Our target was a mobile element protein from Candidatus Enterovibrio escacola, or possibly one domain of it: METFTLDIDNAPNVRFTGERVANAASFDNQSIGSSYNGQTGRWTELSLYKTKGGKFICHQVGRTRRQDERDRFSGKVSETLEEVKEFFGHRWLSKELYAEASIDDVVEVE

The site combined a helix, strands and loops, and against it we began with this nanobody: QVQLVETGGGLVQPGGSLRLSCTASGFSLSTYPTTWYRQAPGKQRELVAVISRLAIYTNYTDSVRGRFTISRDNTKNMVYLQMNSLKPEDTAVYYCNVVRGDSWGQGTQVTVSS

Modelled complex:
């Protein structure tokens, strides 16, 4: 277990003791042309933590290598897996996060 | 420090096939998404194909869709680009890269000519 302090834009930093149970990163070449030889200089990182108190910490970072931009941080303290899925959603990047965390991203249909 | 090595290029006739390989030293490719790029003489480096860390997502530039297949074998720390139905306009140096690195390898030359 480690102690983490996570930045969140326009909110207090979040500090906890726990472990990172999954992470995922997107590409930095979001499709067409670029200032970086086909790279945009931007990508998304997702992280999911579990605290020793049994809570989840959701964290998303919009990374940039561009000189006139700063990284963007968002996050949420979550009590349930439903809240975790609400935060990250169901895009391909989130599904990679869930796969590493062994979280089933399913809707039961009768 | 990230170092990427591309192999598998060569001279091939139109309609032929080649399989490119991407390996890394100093880290595991299985922890990062990987992209293939190519650069022809006098042109900008362009995106060719992408594969996510767990291969849940792949995508291709339109000019290669249906002809090229990106894949990975995380147990061997390898990413591949299978190139079928090669055309002269596919002639370029091919590079792999990851989001964590700004370093480019030497690439591997693909030449499609009669």
């Amino acid at each position: 277990m480690e102690t983490f302090t996570l930045d969140i834009d326009n909110a207090p930093n979040v500090r906890f003791t726990g472990e990172r149970v999954a992470n995922a990163a997107s590409f930095d070449n979001q499709s067409i042309g670029s200032s970086y030889n086909g790279q945009t200089g931007r990508w998304t990182e997702l992280s999911l933590y579990k605290t020793k108190g049994g809570k989840f910490i959701c964290h998303q970072v919009g990374r940039t290598r561009r000189q006139d931009e700063r990284d963007r941080f968002s996050g949420k303290v979550s009590e349930t897996l439903e809240e975790v899925k609400e935060f990250f959603g169901h895009r391909w990047l989130s599904k990679e996060l869930y796969a590493e965390a062994s979280i089933d991203d399913v809707v039961e249909v009768e | 420090q990230v170092q990427l090595v591309e192999t598998g290029g060569g001279l091939v006739q139109p309609g032929g096939s080649l399989r490119l390989s991407c390996t890394a030293s100093g880290f595991s490719l299985s922890t990062y998404p990987t992209t293939w790029y190519r650069q022809a003489p006098g042109k900008q480096r362009e995106l060719v194909a992408v594969i996510s860390r767990l291969a849940i997502y792949t995508n291709y530039t339109d000019s290669v869709r249906g002809r090229f297949t990106i894949s990975r074998d995380n147990t061997k720390n390898m990413v591949y680009l299978q190139m079928n139905s090669l055309k002269p306009e596919d002639t370029a140096v091919y590079y792999c890269n990851v989001v964590r690195g700004d370093s480019w390898g030497q690439g591997t030359q693909v030449t499609v000519s009669s």

The target's helix presented Trp92 and the acidic Glu96 and Glu100, its strands Asn23, Ala25 and Trp43, and its loops Phe27 and Arg65. Numbering is sequential along each chain and follows no antibody scheme. Every structure and outcome here was computed rather than measured. Each candidate was compared with the best design so far, the template.

## Candidate 1: Y57V

The first replacement, Y57V in CDR2, underperformed in silico. The binder's Tyr57 had rested against the target's Phe27 and Trp92, whereas valine reached only Trp92, and the binder's Ser52 lost its own contact with that tryptophan. Spanning both aromatic rings probably took a larger side chain.

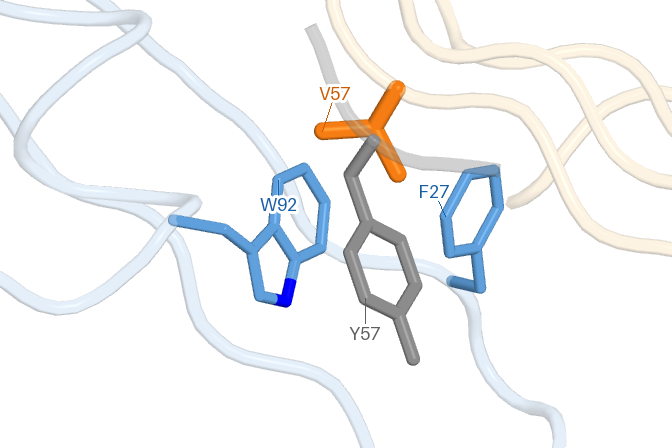
Y57V, with the old side chain in gray, the new in orange, and the target's Phe27 and Trp92 in blue. Here and below, any dashes link polar atoms that lie close in one sampled model; the text goes by what most predictions agree on, which may be fewer bonds.

## Candidate 2: S52M

Also in CDR2, S52M was predicted to be strongly deleterious. Serine had sat against the target's Trp92 and hydrogen-bonded to Glu96. With methionine, which is longer and has no hydroxyl, the nanobody could not be placed reliably.

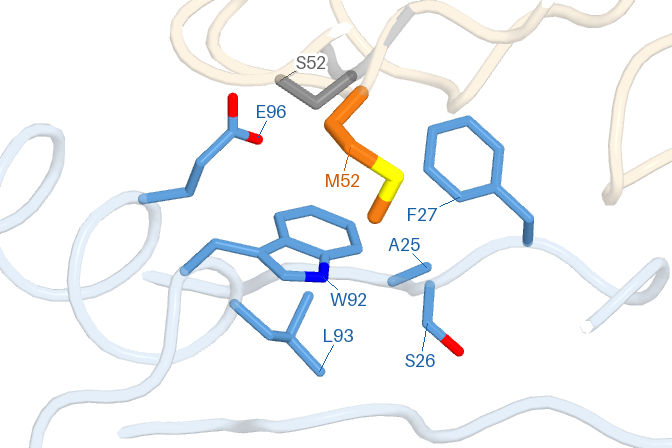
S52M laid onto the template's pose, near target Phe27, Trp92 and Glu96.

## Candidate 3: R53K/G101R

R53K/G101R, in CDR2 and CDR3, outperformed the template in silico and took its place. Lys53 kept arginine's bonds to the target, including the salt bridge with Glu100, and added a hydrogen bond to the Asn23 side chain. Arg101 only grazed the target's Arg65, and the binder's Thr35 lost its hydrogen bond to Asn29. The added bond may have helped, but neither replacement was tested alone.

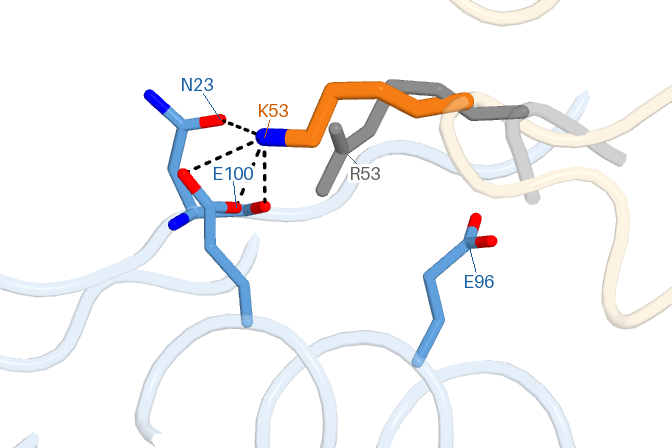
R53K beside target Asn23, Glu96 and Glu100.

## Candidate 4: L54F

The CDR2 replacement L54F was predicted to be deleterious. Leucine had lain along the target helix at Glu96, Ala99 and Glu100. Phenylalanine lost Ala99, and although its neighbors gained contacts with Glu96, the binder's Lys53 gave up its new bond to Asn23. Perhaps the rigid ring nudged the loop aside.

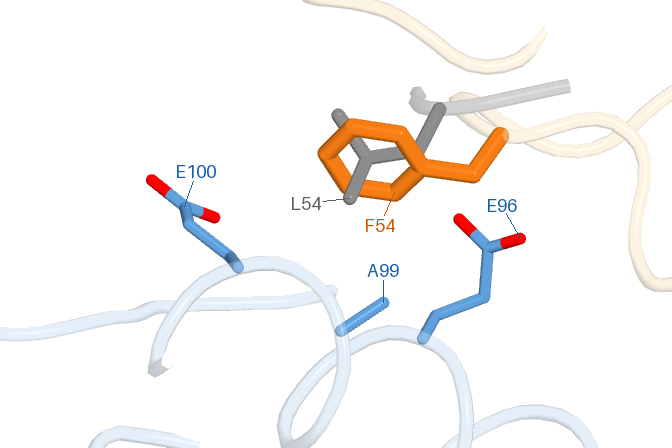
L54F with target Glu96, Ala99 and Glu100.

## Candidate 5: V99W

Over in CDR3, V99W underperformed in silico. Valine had touched the target's Phe27, Asp28 and Trp43, while its backbone hydrogen-bonded to Arg65. Tryptophan kept only Trp43, reaching instead to Ala25 and the backbone of Ser26. Those new partners apparently did not make up for the old.

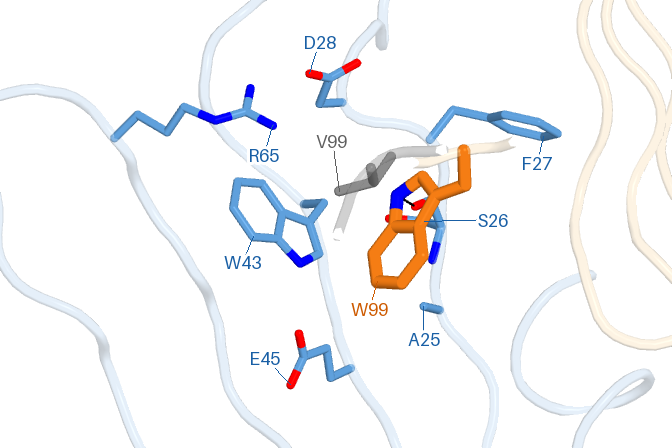
V99W among target Ala25, Ser26, Phe27, Asp28, Trp43 and Arg65.

## Candidate 6: P33E

P33E, in CDR1, underperformed by a wide margin in silico. Glutamate kept proline's contacts with the target's Ala25 and Phe27 and even hydrogen-bonded to the Ala25 backbone. However, the binder's Tyr37, Leu47 and Lys53 all lost contacts. Placing a charge on a nonpolar patch, or giving up proline's rigidity, could have been costly.

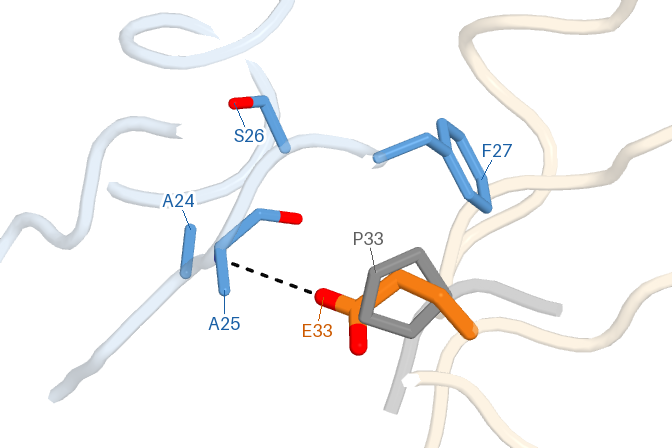
P33E next to target Ala25 and Phe27.

## Candidate 7: I56L

Back in CDR2, I56L was predicted to be beneficial, and it was carried forward. Isoleucine had leaned on the target's Glu96, while leucine merely brushed Glu96 and Ala99. These side chains differ only in branching, and the contacts did not explain the gain.

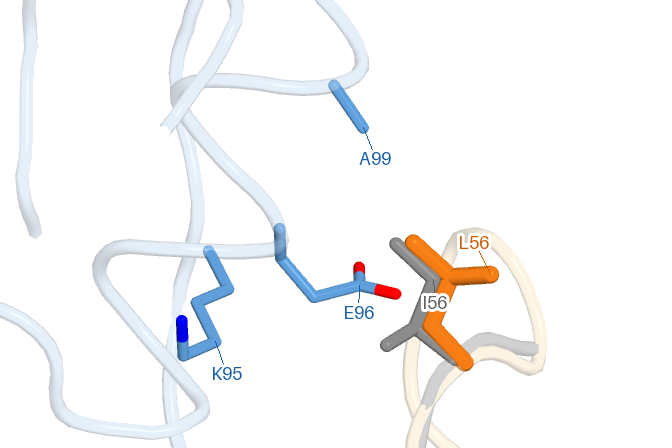
I56L near target Lys95, Glu96 and Ala99.

## Candidate 8: S52D/R101N

Together, S52D/R101N were predicted to be highly deleterious, and no dependable binding pose emerged. The binder's Arg101 had only skimmed the target, whereas Ser52 had bonded to Glu96. Repulsion between the new aspartate and that glutamate seemed plausible, though the two replacements could not be separated.

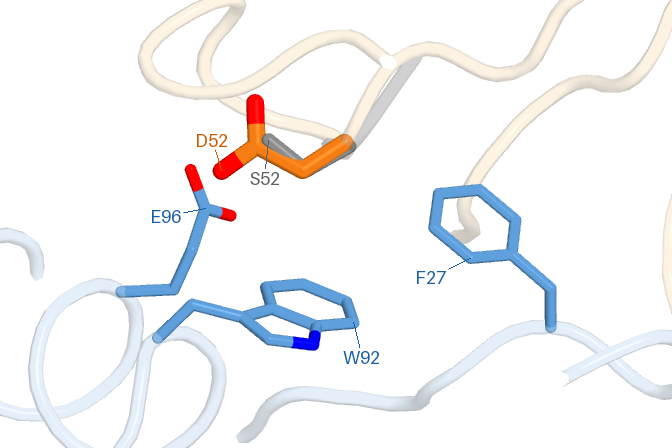
S52D overlaid on the template's pose, with target Phe27, Trp92 and Glu96.

## Candidate 9: I51L

With I51L in CDR2, the nanobody greatly underperformed in silico. Isoleucine had scarcely reached the target's Phe27, and leucine made no lasting contact. Yet the pose moved, parting the binder's Leu47 from Asn29 and its Arg100 from Glu45. Ile51 may therefore have supported the shape of its loop from within.

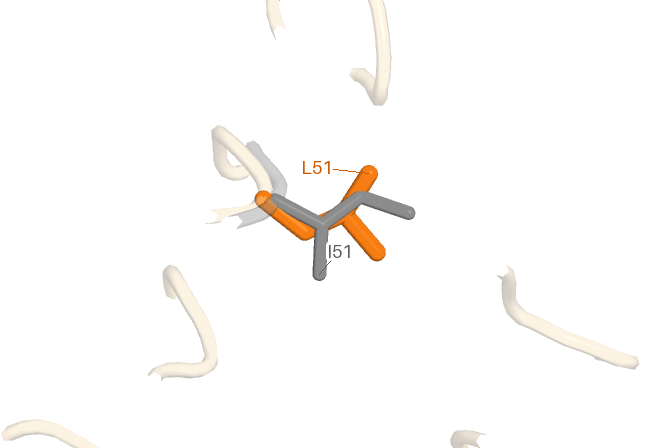
I51L, with the old binder laid onto the new pose.

## Candidate 10: S52G

S52G was predicted to be severely deleterious, leaving the pose unresolved. Glycine had no side chain to offer the target's Trp92 or Glu96. Since shrinking this residue hurt just as enlarging it had, crowding was unlikely to be the whole story.

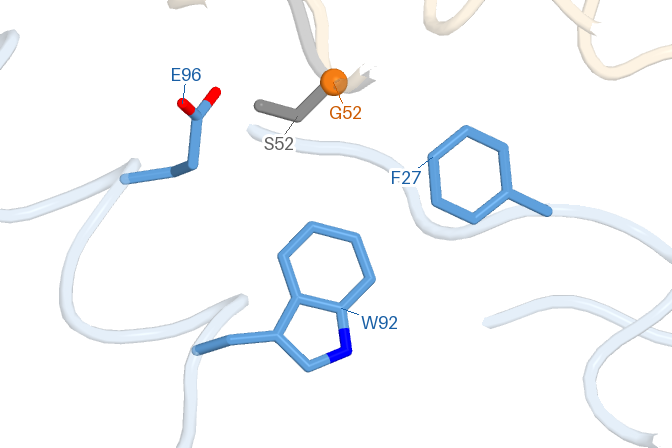
S52G placed on the template's pose, by target Phe27, Trp92 and Glu96.

## Candidate 11: I51S/S52N

The adjacent replacements I51S/S52N underperformed heavily in silico and gave no trustworthy complex. This candidate removed the hydrophobic side chain at binder position 51 along with the hydroxyl that had engaged the target's Glu96. Either loss, or both, could have been responsible.

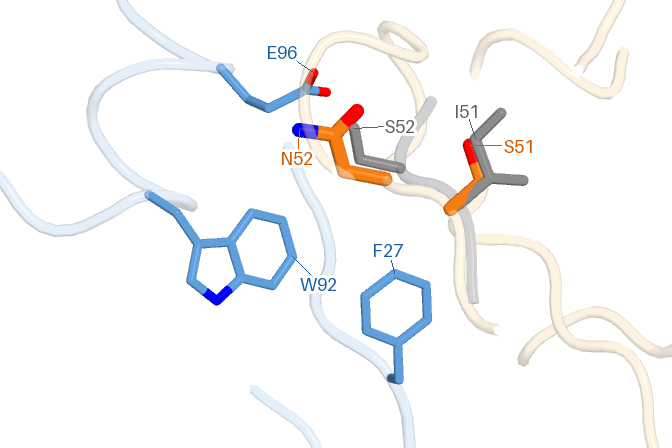
I51S/S52N set onto the template's pose, with target Phe27, Trp92 and Glu96.

## Candidate 12: K53Y

K53Y in CDR2 was predicted to be markedly deleterious. Tyrosine spread across the target's Asn23, Ala24, Glu96 and Glu100, but it lost lysine's bond to the Asn23 side chain and turned the Glu100 salt bridge into a hydrogen bond. Beside this acidic helix, positive charge seemed to be worth more than extra surface.

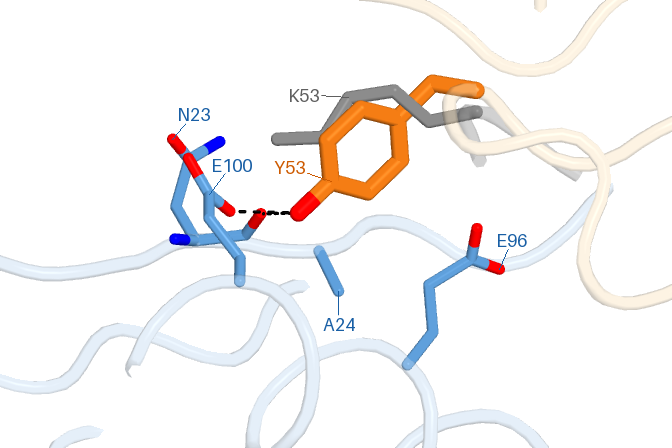
K53Y facing target Asn23, Ala24, Glu96 and Glu100.

## Candidate 13: S52I

In silico, S52I underperformed sharply, and the nanobody found no convincing position. Isoleucine put a branched, nonpolar group where serine had met the target's Trp92, and it could not supply the hydrogen bond to Glu96.

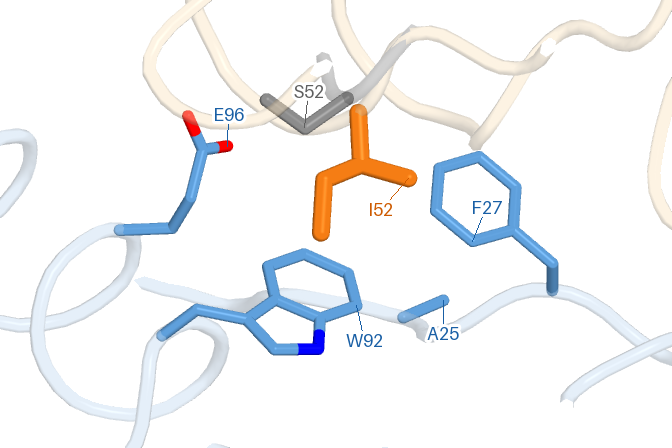
S52I superimposed on the template's pose, near target Phe27, Trp92 and Glu96.

## Candidate 14: L54V

For L54V, the predicted effect was strongly deleterious. Valine held on to the target's Glu96 but fell short of Ala99 and Glu100. Elsewhere, the binder's Asp102 gained a salt bridge with Arg65, and its Trp104 left Gln39. Taken with the phenylalanine result, this suggested that leucine's reach and shape suited the helix.

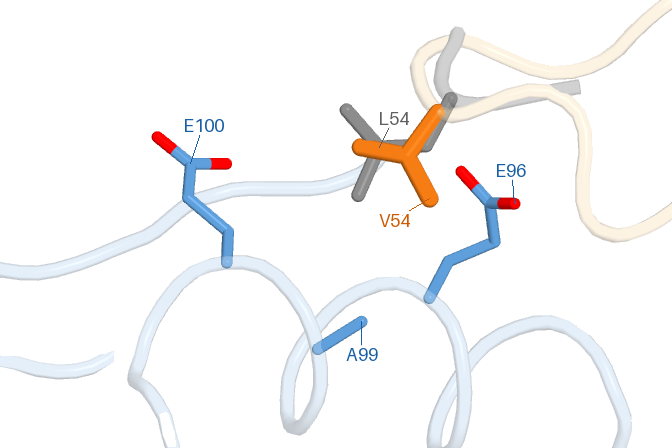
L54V alongside target Glu96, Ala99 and Glu100.

## Candidate 15: S52K

S52K underperformed substantially in silico, with no reliable pose. In principle, lysine could have paired with the target's Glu96, but a long, charged chain was apparently no substitute for serine's compact hydroxyl beside Trp92.

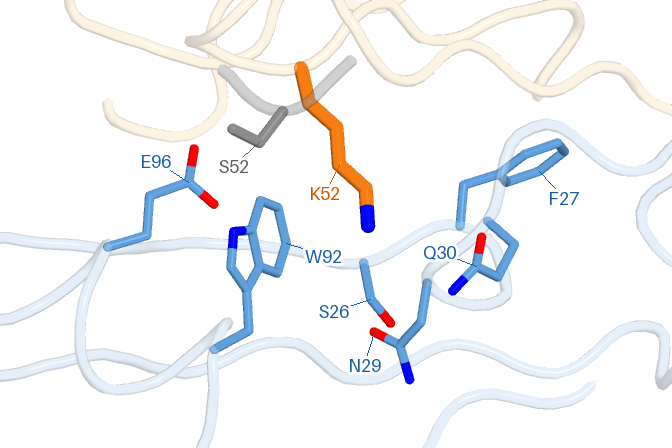
S52K among target Phe27, Asn29, Trp92 and Glu96.

## Candidate 16: R100S

R100S, in CDR3, outperformed the template in silico and was kept. Serine stayed against the target's Trp43 but gave up arginine's salt bridge with Glu45. Meanwhile, the binder's Asp102 paired with Arg65, and its Trp104 left Gln39. Removing a positive charge near the target's Arg65 may have helped, although the same Asp102 pairing had not rescued L54V.

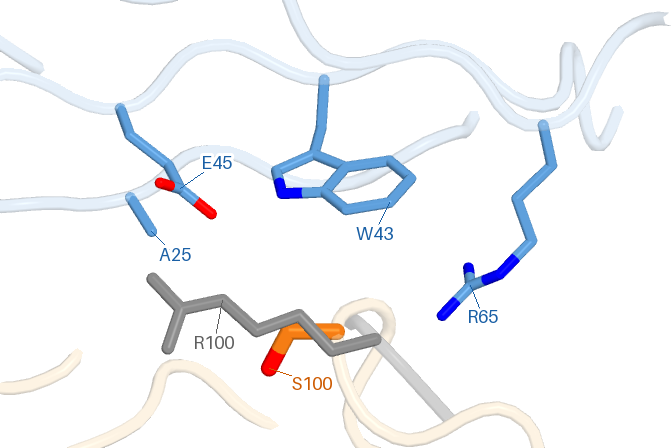
R100S with target Trp43, Glu45 and Arg65.

## The final design and its lessons

The best design overall carried R53K/I56L/R100S/G101R and far outperformed the starting nanobody in silico: QVQLVETGGGLVQPGGSLRLSCTASGFSLSTYPTTWYRQAPGKQRELVAVISKLALYTNYTDSVRGRFTISRDNTKNMVYLQMNSLKPEDTAVYYCNVVSRDSWGQGTQVTVSS

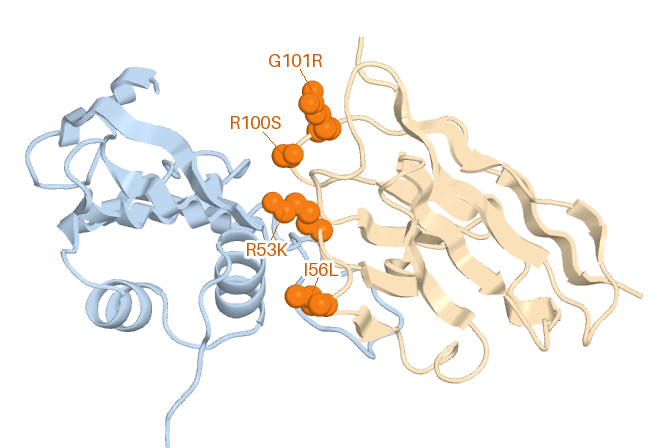
The final complex, with the target pale blue, the binder pale orange and the side chains that differ from the start as orange spheres.

So what did this target want? Above all, the predictions favored a CDR2 closely fitted to its helix. That meant a small hydroxyl at Ser52 for the target's Glu96, a positive Lys53 between Asn23 and Glu100, Leu54 along the helix surface, and an aromatic Tyr57 across Phe27 and Trp92. They also preferred isoleucine at binder position 51 and leucine at 56, for less visible reasons.

Beyond that loop, they favored compact binder residues: Pro33 on the target's Ala25 and Phe27, and Val99 and Ser100 against Trp43, with the acidic Asp102 meeting Arg65. They argued against replacing the binder's Ser52, removing the charge at 53, resizing Leu54, shrinking Tyr57, or introducing an acid at 33 or a bulky ring at 99.